The binder covers a stretch of β-strands and an adjoining helix on a DUF3617 family protein from Erythrobacteraceae, a surface that mixes aromatic, aliphatic and charged side chains. The starting design is a 64-residue minibinder with three helices. All structures and binding outcomes described here are computed predictions, not measurements.

Target sequence: MLAALLTLIAAQFDPGAPLTGQFDGTCLYPETLRERAEGDNLVTCNRVTVDDKGIVFASRSWGVRMRFSGTFEGDRMTVTSIAGRNGEQVEARGTCQIYYANEEVSTIACTAIAHGRAHLANFVVSRL

Starting binder sequence: MDEFEKLFDFVENSSKEDLKKAYPKIKAKLGELKEKSKGSSYAEETNGLISSVYFFILKKLESQ

A model of the two together, with the target as the first chain:
Amino acid sequence: MLAALLTLIAAQFDPGAPLTGQFDGTCLYPETLRERAEGDNLVTCNRVTVDDKGIVFASRSWGVRMRFSGTFEGDRMTVTSIAGRNGEQVEARGTCQIYYANEEVSTIACTAIAHGRAHLANFVVSRL
Amino acid sequence: MDEFEKLFDFVENSSKEDLKKAYPKIKAKLGELKEKSKGSSYAEETNGLISSVYFFILKKLESQ
């Protein structure tokens, strides 16, 4: 009886599946980060799409800016490849993390290295 | 925040070997900072700073 109840409670709070969806907001970088990230690619974006294979950072006007692809484990994705505007996938190493506030997505952040170049995308969801 | 300044300085000034050894402690500290920020007005900034620490760790470990 007790074990069955605990199982039901645990199932109601399953964090394993990523949130699939589309979010509006902006890619933001604090001044401290920009000062330390000279020479790196800080992705510009105002829209993010999440599905079970990747996270796409885009501009509503310009389309895809960077796709990070990999394998999700809960709210974290291990990055295995990236692709820019031209759609060409290249091998990469990195990670993405989805952050929540009040059970809603609040921030989506990805980092990856490909061919010695570093890429960062730090997206904050708009509340409007 | 003072704690993020210390983390950035540590990552920048550490050798790859020292950084690899410290990584579990860094992850634990970032988890604490995330938990402390939960529900606050600075949670989104904290998330961005956390991701920035991981970004510089990755950069350091991939460098020559």

Initially, binder helix 3 lies across the target's strands and against its helix, while E5, D9 and E12 of binder helix 1 form salt bridges with target R36. Below, residues belong to the binder unless assigned to the target.

In round 1, following N47->F and Y54->K in helix 3, the complex shows impaired predicted binding. N47 originally rests against target Y99 and T107, whereas Y54 has no steady partner. The variant cannot be placed reliably, so contacts do not explain the loss, and the starting design is retained.

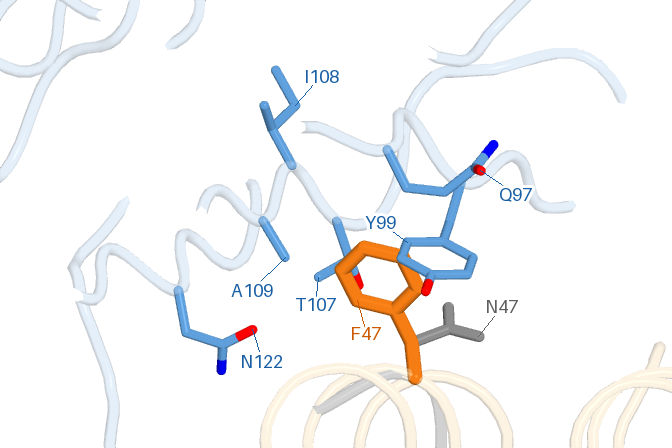
N47->F is overlaid on the earlier pose near target Y99 and T107, with the old side chain gray, the new one orange and target residues blue. In every panel, a dashed line is a polar contact in that particular model; the description keeps to bonds found in a majority of the models.

In round 2, K34->Q in helix 2 with E44->P in helix 3 is predicted to be favorable for binding. Position 34 still touches target Y99, and proline keeps the contact with target V124 while giving up a hydrogen bond to target S106. These uncharged partners may prefer uncharged neighbors. Both substitutions are carried forward.

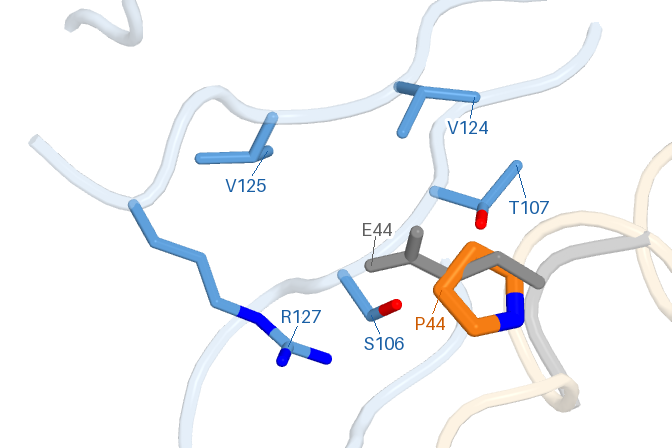
E44->P is shown with target S106 and V124.

In round 3, the model indicates that E5->L and S37->A greatly weaken the interface. Leucine cannot reproduce the hydrogen bond from E5 to target T32 or its salt bridge with target R36. That is a plausible cause, since S37 in helix 2 has no steady contact, but no dependable complex emerges. Neither substitution is kept.

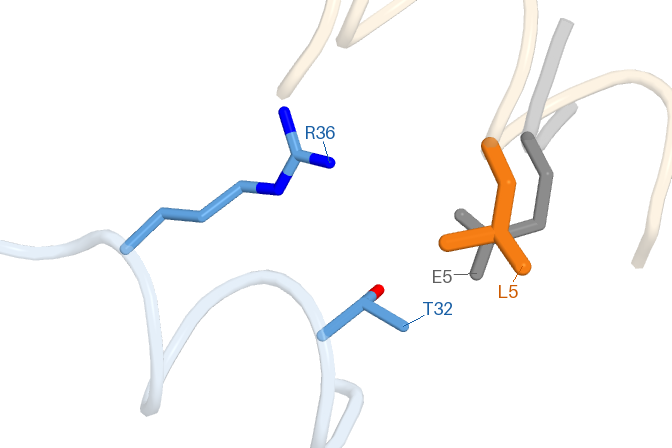
E5->L is shown with target T32 and R36.

Following D9->Q and K59->H in round 4, predicted binding is severely impaired. D9 pairs with target R36 and K59 with target D40, so the largely neutral replacements probably cost a salt bridge on both helix 1 and helix 3. The variant has no reliable placement and is dropped.

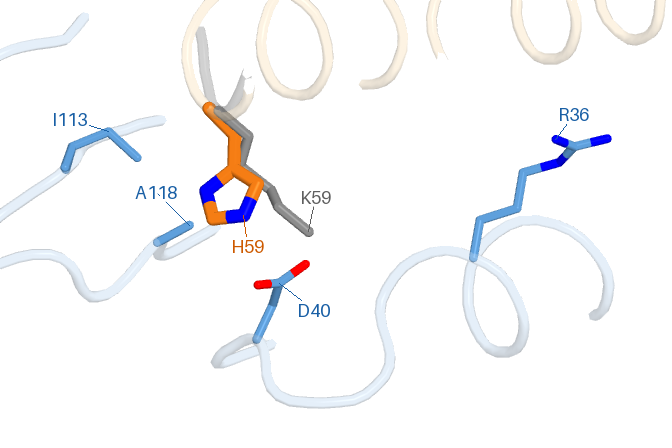
K59->H is overlaid on the earlier pose near target R36 and D40.

In round 5, E5->D with E62->K is computed to be unfavorable. The shorter aspartate may reach target T32 and R36 less well, and lysine, near the end of helix 3, would face target R93 with a like charge where glutamate forms a salt bridge. The new geometry is uncertain, and the best design so far stands.

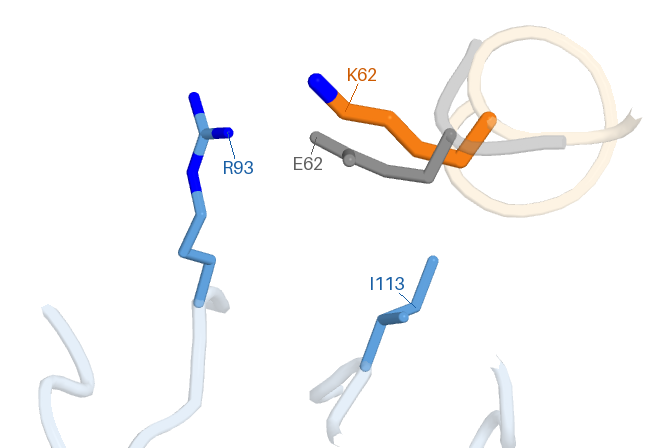
E62->K is shown with target R93 and I113.

In round 6, the model has N47->W and F55->Q weakening the interface sharply. F55 in helix 3 nestles among target D40, T111, A118, H119 and L120, a patch that polar glutamine probably fills poorly. Tryptophan may also crowd target Y99 and T107, although no trustworthy pose is available to show it. Both are discarded.

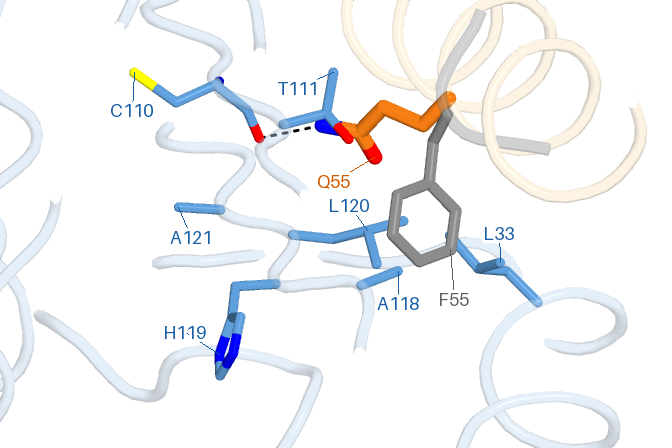
F55->Q is shown with target T111, A118, H119 and L120.

Following E12->Q and G48->S in round 7, modelled binding is essentially unchanged. Q12 trades the salt bridge with target R36 for a hydrogen bond and packing, while S48 in helix 3 hydrogen-bonds to target N122, which glycine only grazes. The effects may cancel or may each be small, and neither substitution is adopted.

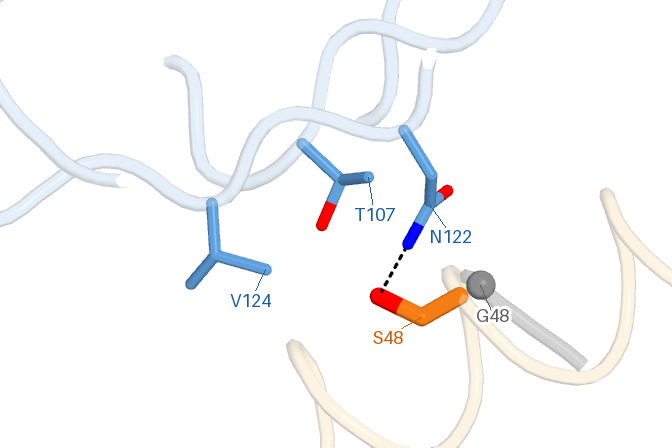
G48->S is shown with target T107, N122 and V124.

In round 8, G48->A with L58->K is predicted to be unfavorable. A48 gains packing and a backbone hydrogen bond with target N122. Farther along helix 3, however, lysine leaves the leucine's seat on target T111, A112 and I113 and merely brushes target G94 and T95, while E62 loses touch with target I113. The lost packing seems to outweigh the gain, and the pair is dropped.

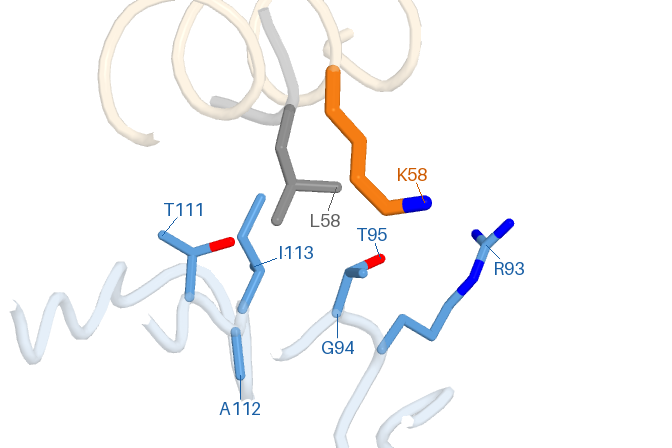
L58->K is shown with target G94, T95, T111 and I113.

In round 9, the model finds that S51->A and F56->L in helix 3 strengthen the interface. Alanine stays in light contact with target A109, L120 and N122, and leucine keeps target L33 while releasing target R36 and A37. Meanwhile, N47 gains a hydrogen bond to target T107, and F55 exchanges target T111 for target L33. The smaller side chains may let the helix settle better. Both join the best design so far.

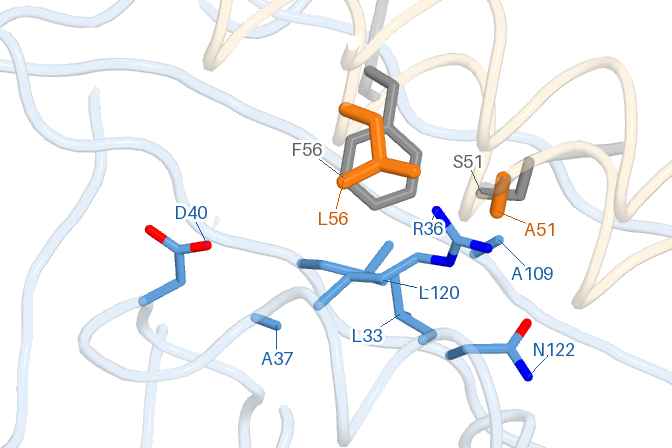
F56->L and S51->A are shown with target L33, R36, A109 and L120.

Following Y54->R and E62->D in round 10, the complex shows impaired predicted binding. D62 preserves the contact with target I113 and gains a salt bridge with target R93. Position 54, previously without a steady partner, now brings a positive charge close to target R76, making repulsion the likelier cause. This might also account for the loss with Y54->K. Neither substitution is retained.

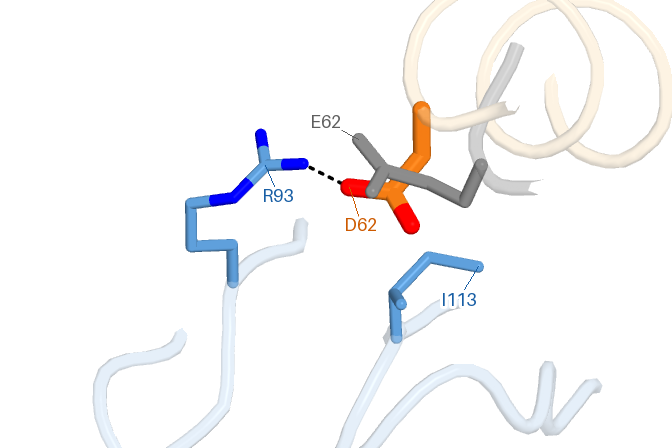
E62->D is shown with target R93 and I113.

In round 11, E12->D with K59->A is expected to be highly unfavorable. Alanine cannot form the salt bridge from K59 to target D40, and aspartate may be too short to lie along target R36 as E12 does. With no reliable complex, the contributions remain unresolved, and the variant is set aside.

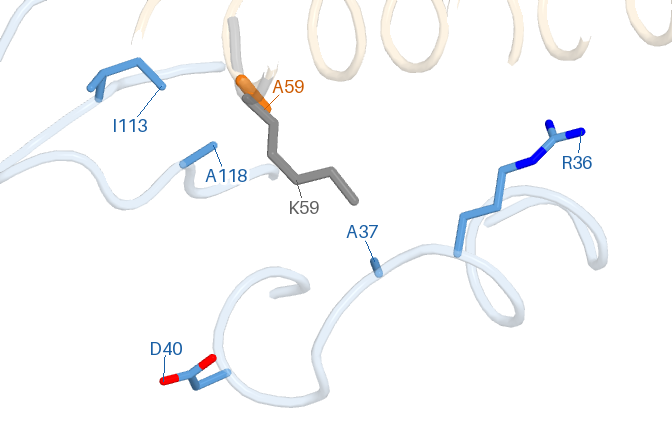
K59->A is shown with target R36, D40 and A118.

In round 12, the model indicates that Q34->V and F55->M weaken the interface considerably. Valine loses the contact with target Y99. F55 by now reaches target L33, A37, D40, L42, A118, H119 and L120, whereas methionine meets only target T111, A118 and L120, suggesting that hydrophobicity alone cannot replace the ring. Although P44 regains contact with target V124, the pair is rejected.

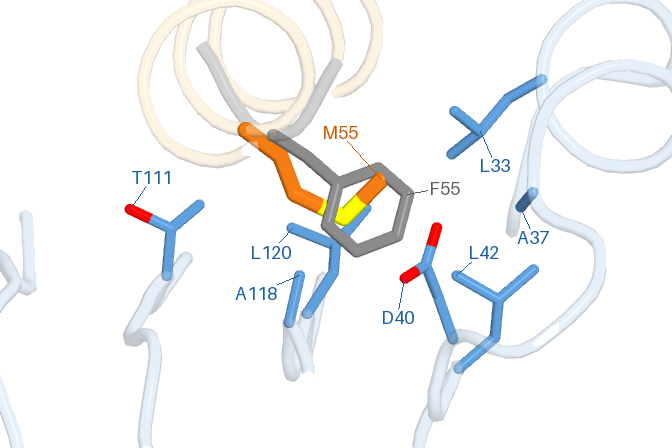
F55->M is shown with target L33, T111, A118 and L120.

Following Q34->L and F55->R in round 13, computed binding falls steeply. Leucine replaces the glutamine beside target Y99, and arginine would push a charge into the largely nonpolar surroundings of F55, probably a costly burial. The binder's placement is uncertain, and the best design so far is unchanged.

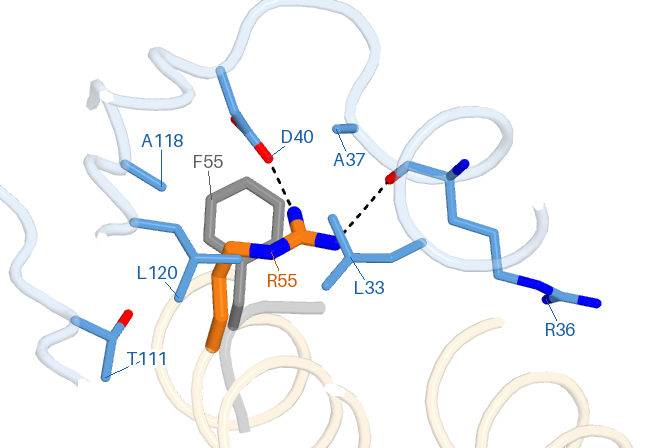
F55->R is shown with target L33, D40 and L120.

In round 14, N47->F with L49->Y is predicted to be highly favorable. F47 gives up the hydrogen bond to target T107 but spreads across target Y99, Y100, A101, S106 and T107. Y49, also in helix 3, rests on target P30 as leucine does. In addition, K38 gains a backbone-to-backbone hydrogen bond with target N102, I50 meets target Y99, and F55 recovers target T111. The contrast with round 1 suggests that the loss there reflects Y54->K or the earlier sequence background. Both substitutions are carried forward.

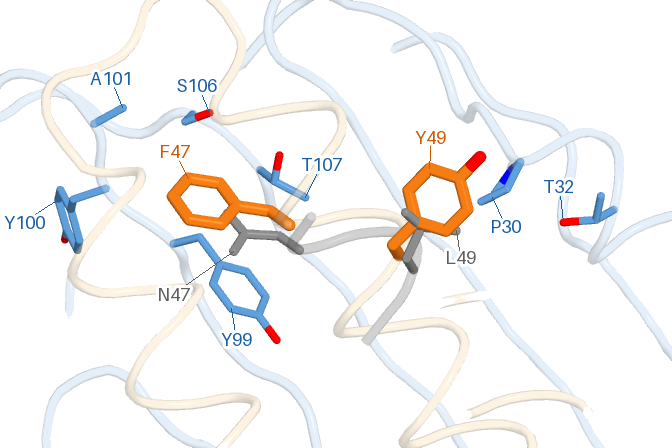
N47->F and L49->Y are shown with target P30, Y99, Y100 and T107.

In round 15, the model has A51->L and F55->Y greatly weakening the interface. A51 sits just within reach of target Y99, A109, L120 and N122, where leucine may not fit, and tyrosine adds a hydroxyl to an already closely surrounded ring. No dependable pose distinguishes these explanations, and both substitutions are discarded.

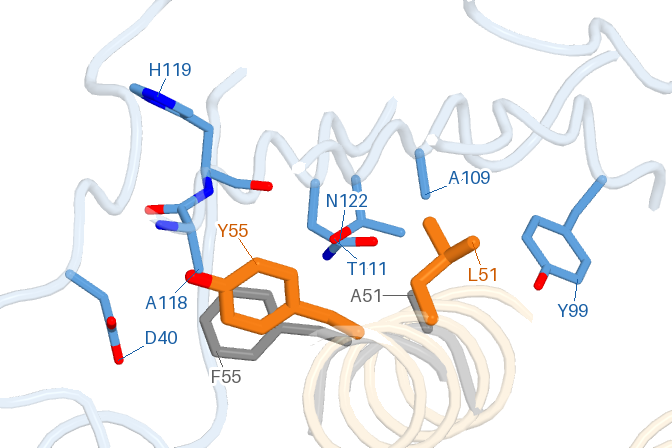
F55->Y and A51->L are overlaid on the earlier pose near target D40, A109 and H119.

Following V11->I in helix 1 and Y42->N in helix 3 in round 16, the complex shows improved predicted binding. Neither position steadily touches the target before or after, so contacts do not explain the gain. Both are kept.

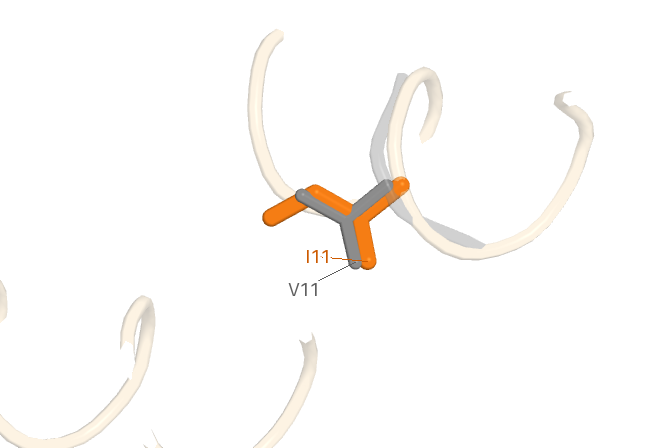
V11->I is shown with no target residue close enough to be drawn.

The round 16 design is the best overall and is predicted to bind far better than the start. It carries V11->I, K34->Q, Y42->N, E44->P, N47->F, L49->Y, S51->A and F56->L.

Final binder sequence: MDEFEKLFDFIENSSKEDLKKAYPKIKAKLGELQEKSKGSSNAPETFGYIASVYFLILKKLESQ

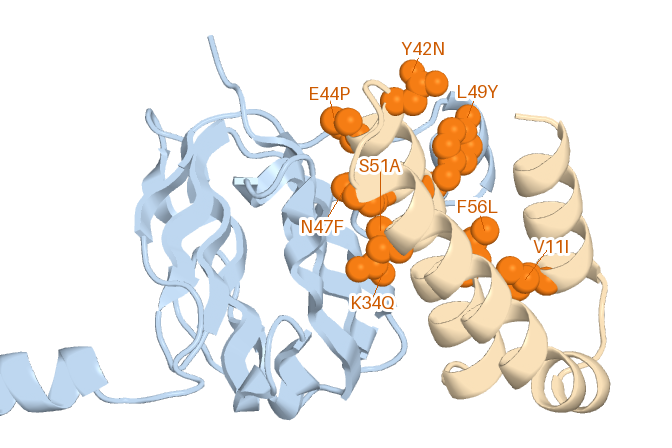
The final complex is shown with the target pale blue, the binder pale orange and side chains that differ from the start as orange spheres.

Because the substitutions come in pairs, preferences at single positions are inferences. The predictions favor a largely nonpolar face on helix 3, with phenylalanine at 47 against target Y99, phenylalanine at 55 among target L33, A118 and L120, and leucine at 58 on target I113. Proline at 44, a small residue at 51, tyrosine at 49 and leucine at 56 suit this arrangement. Around it, they favor complementary charges: acidic residues on helix 1 near target R36, lysine at 59 for target D40, and an acid at 62 for target R93. They disfavor removing these charge pairs, placing positive charge at 54, 58 or 62, and replacing F55, since every variant that alters this ring is predicted to bind far worse.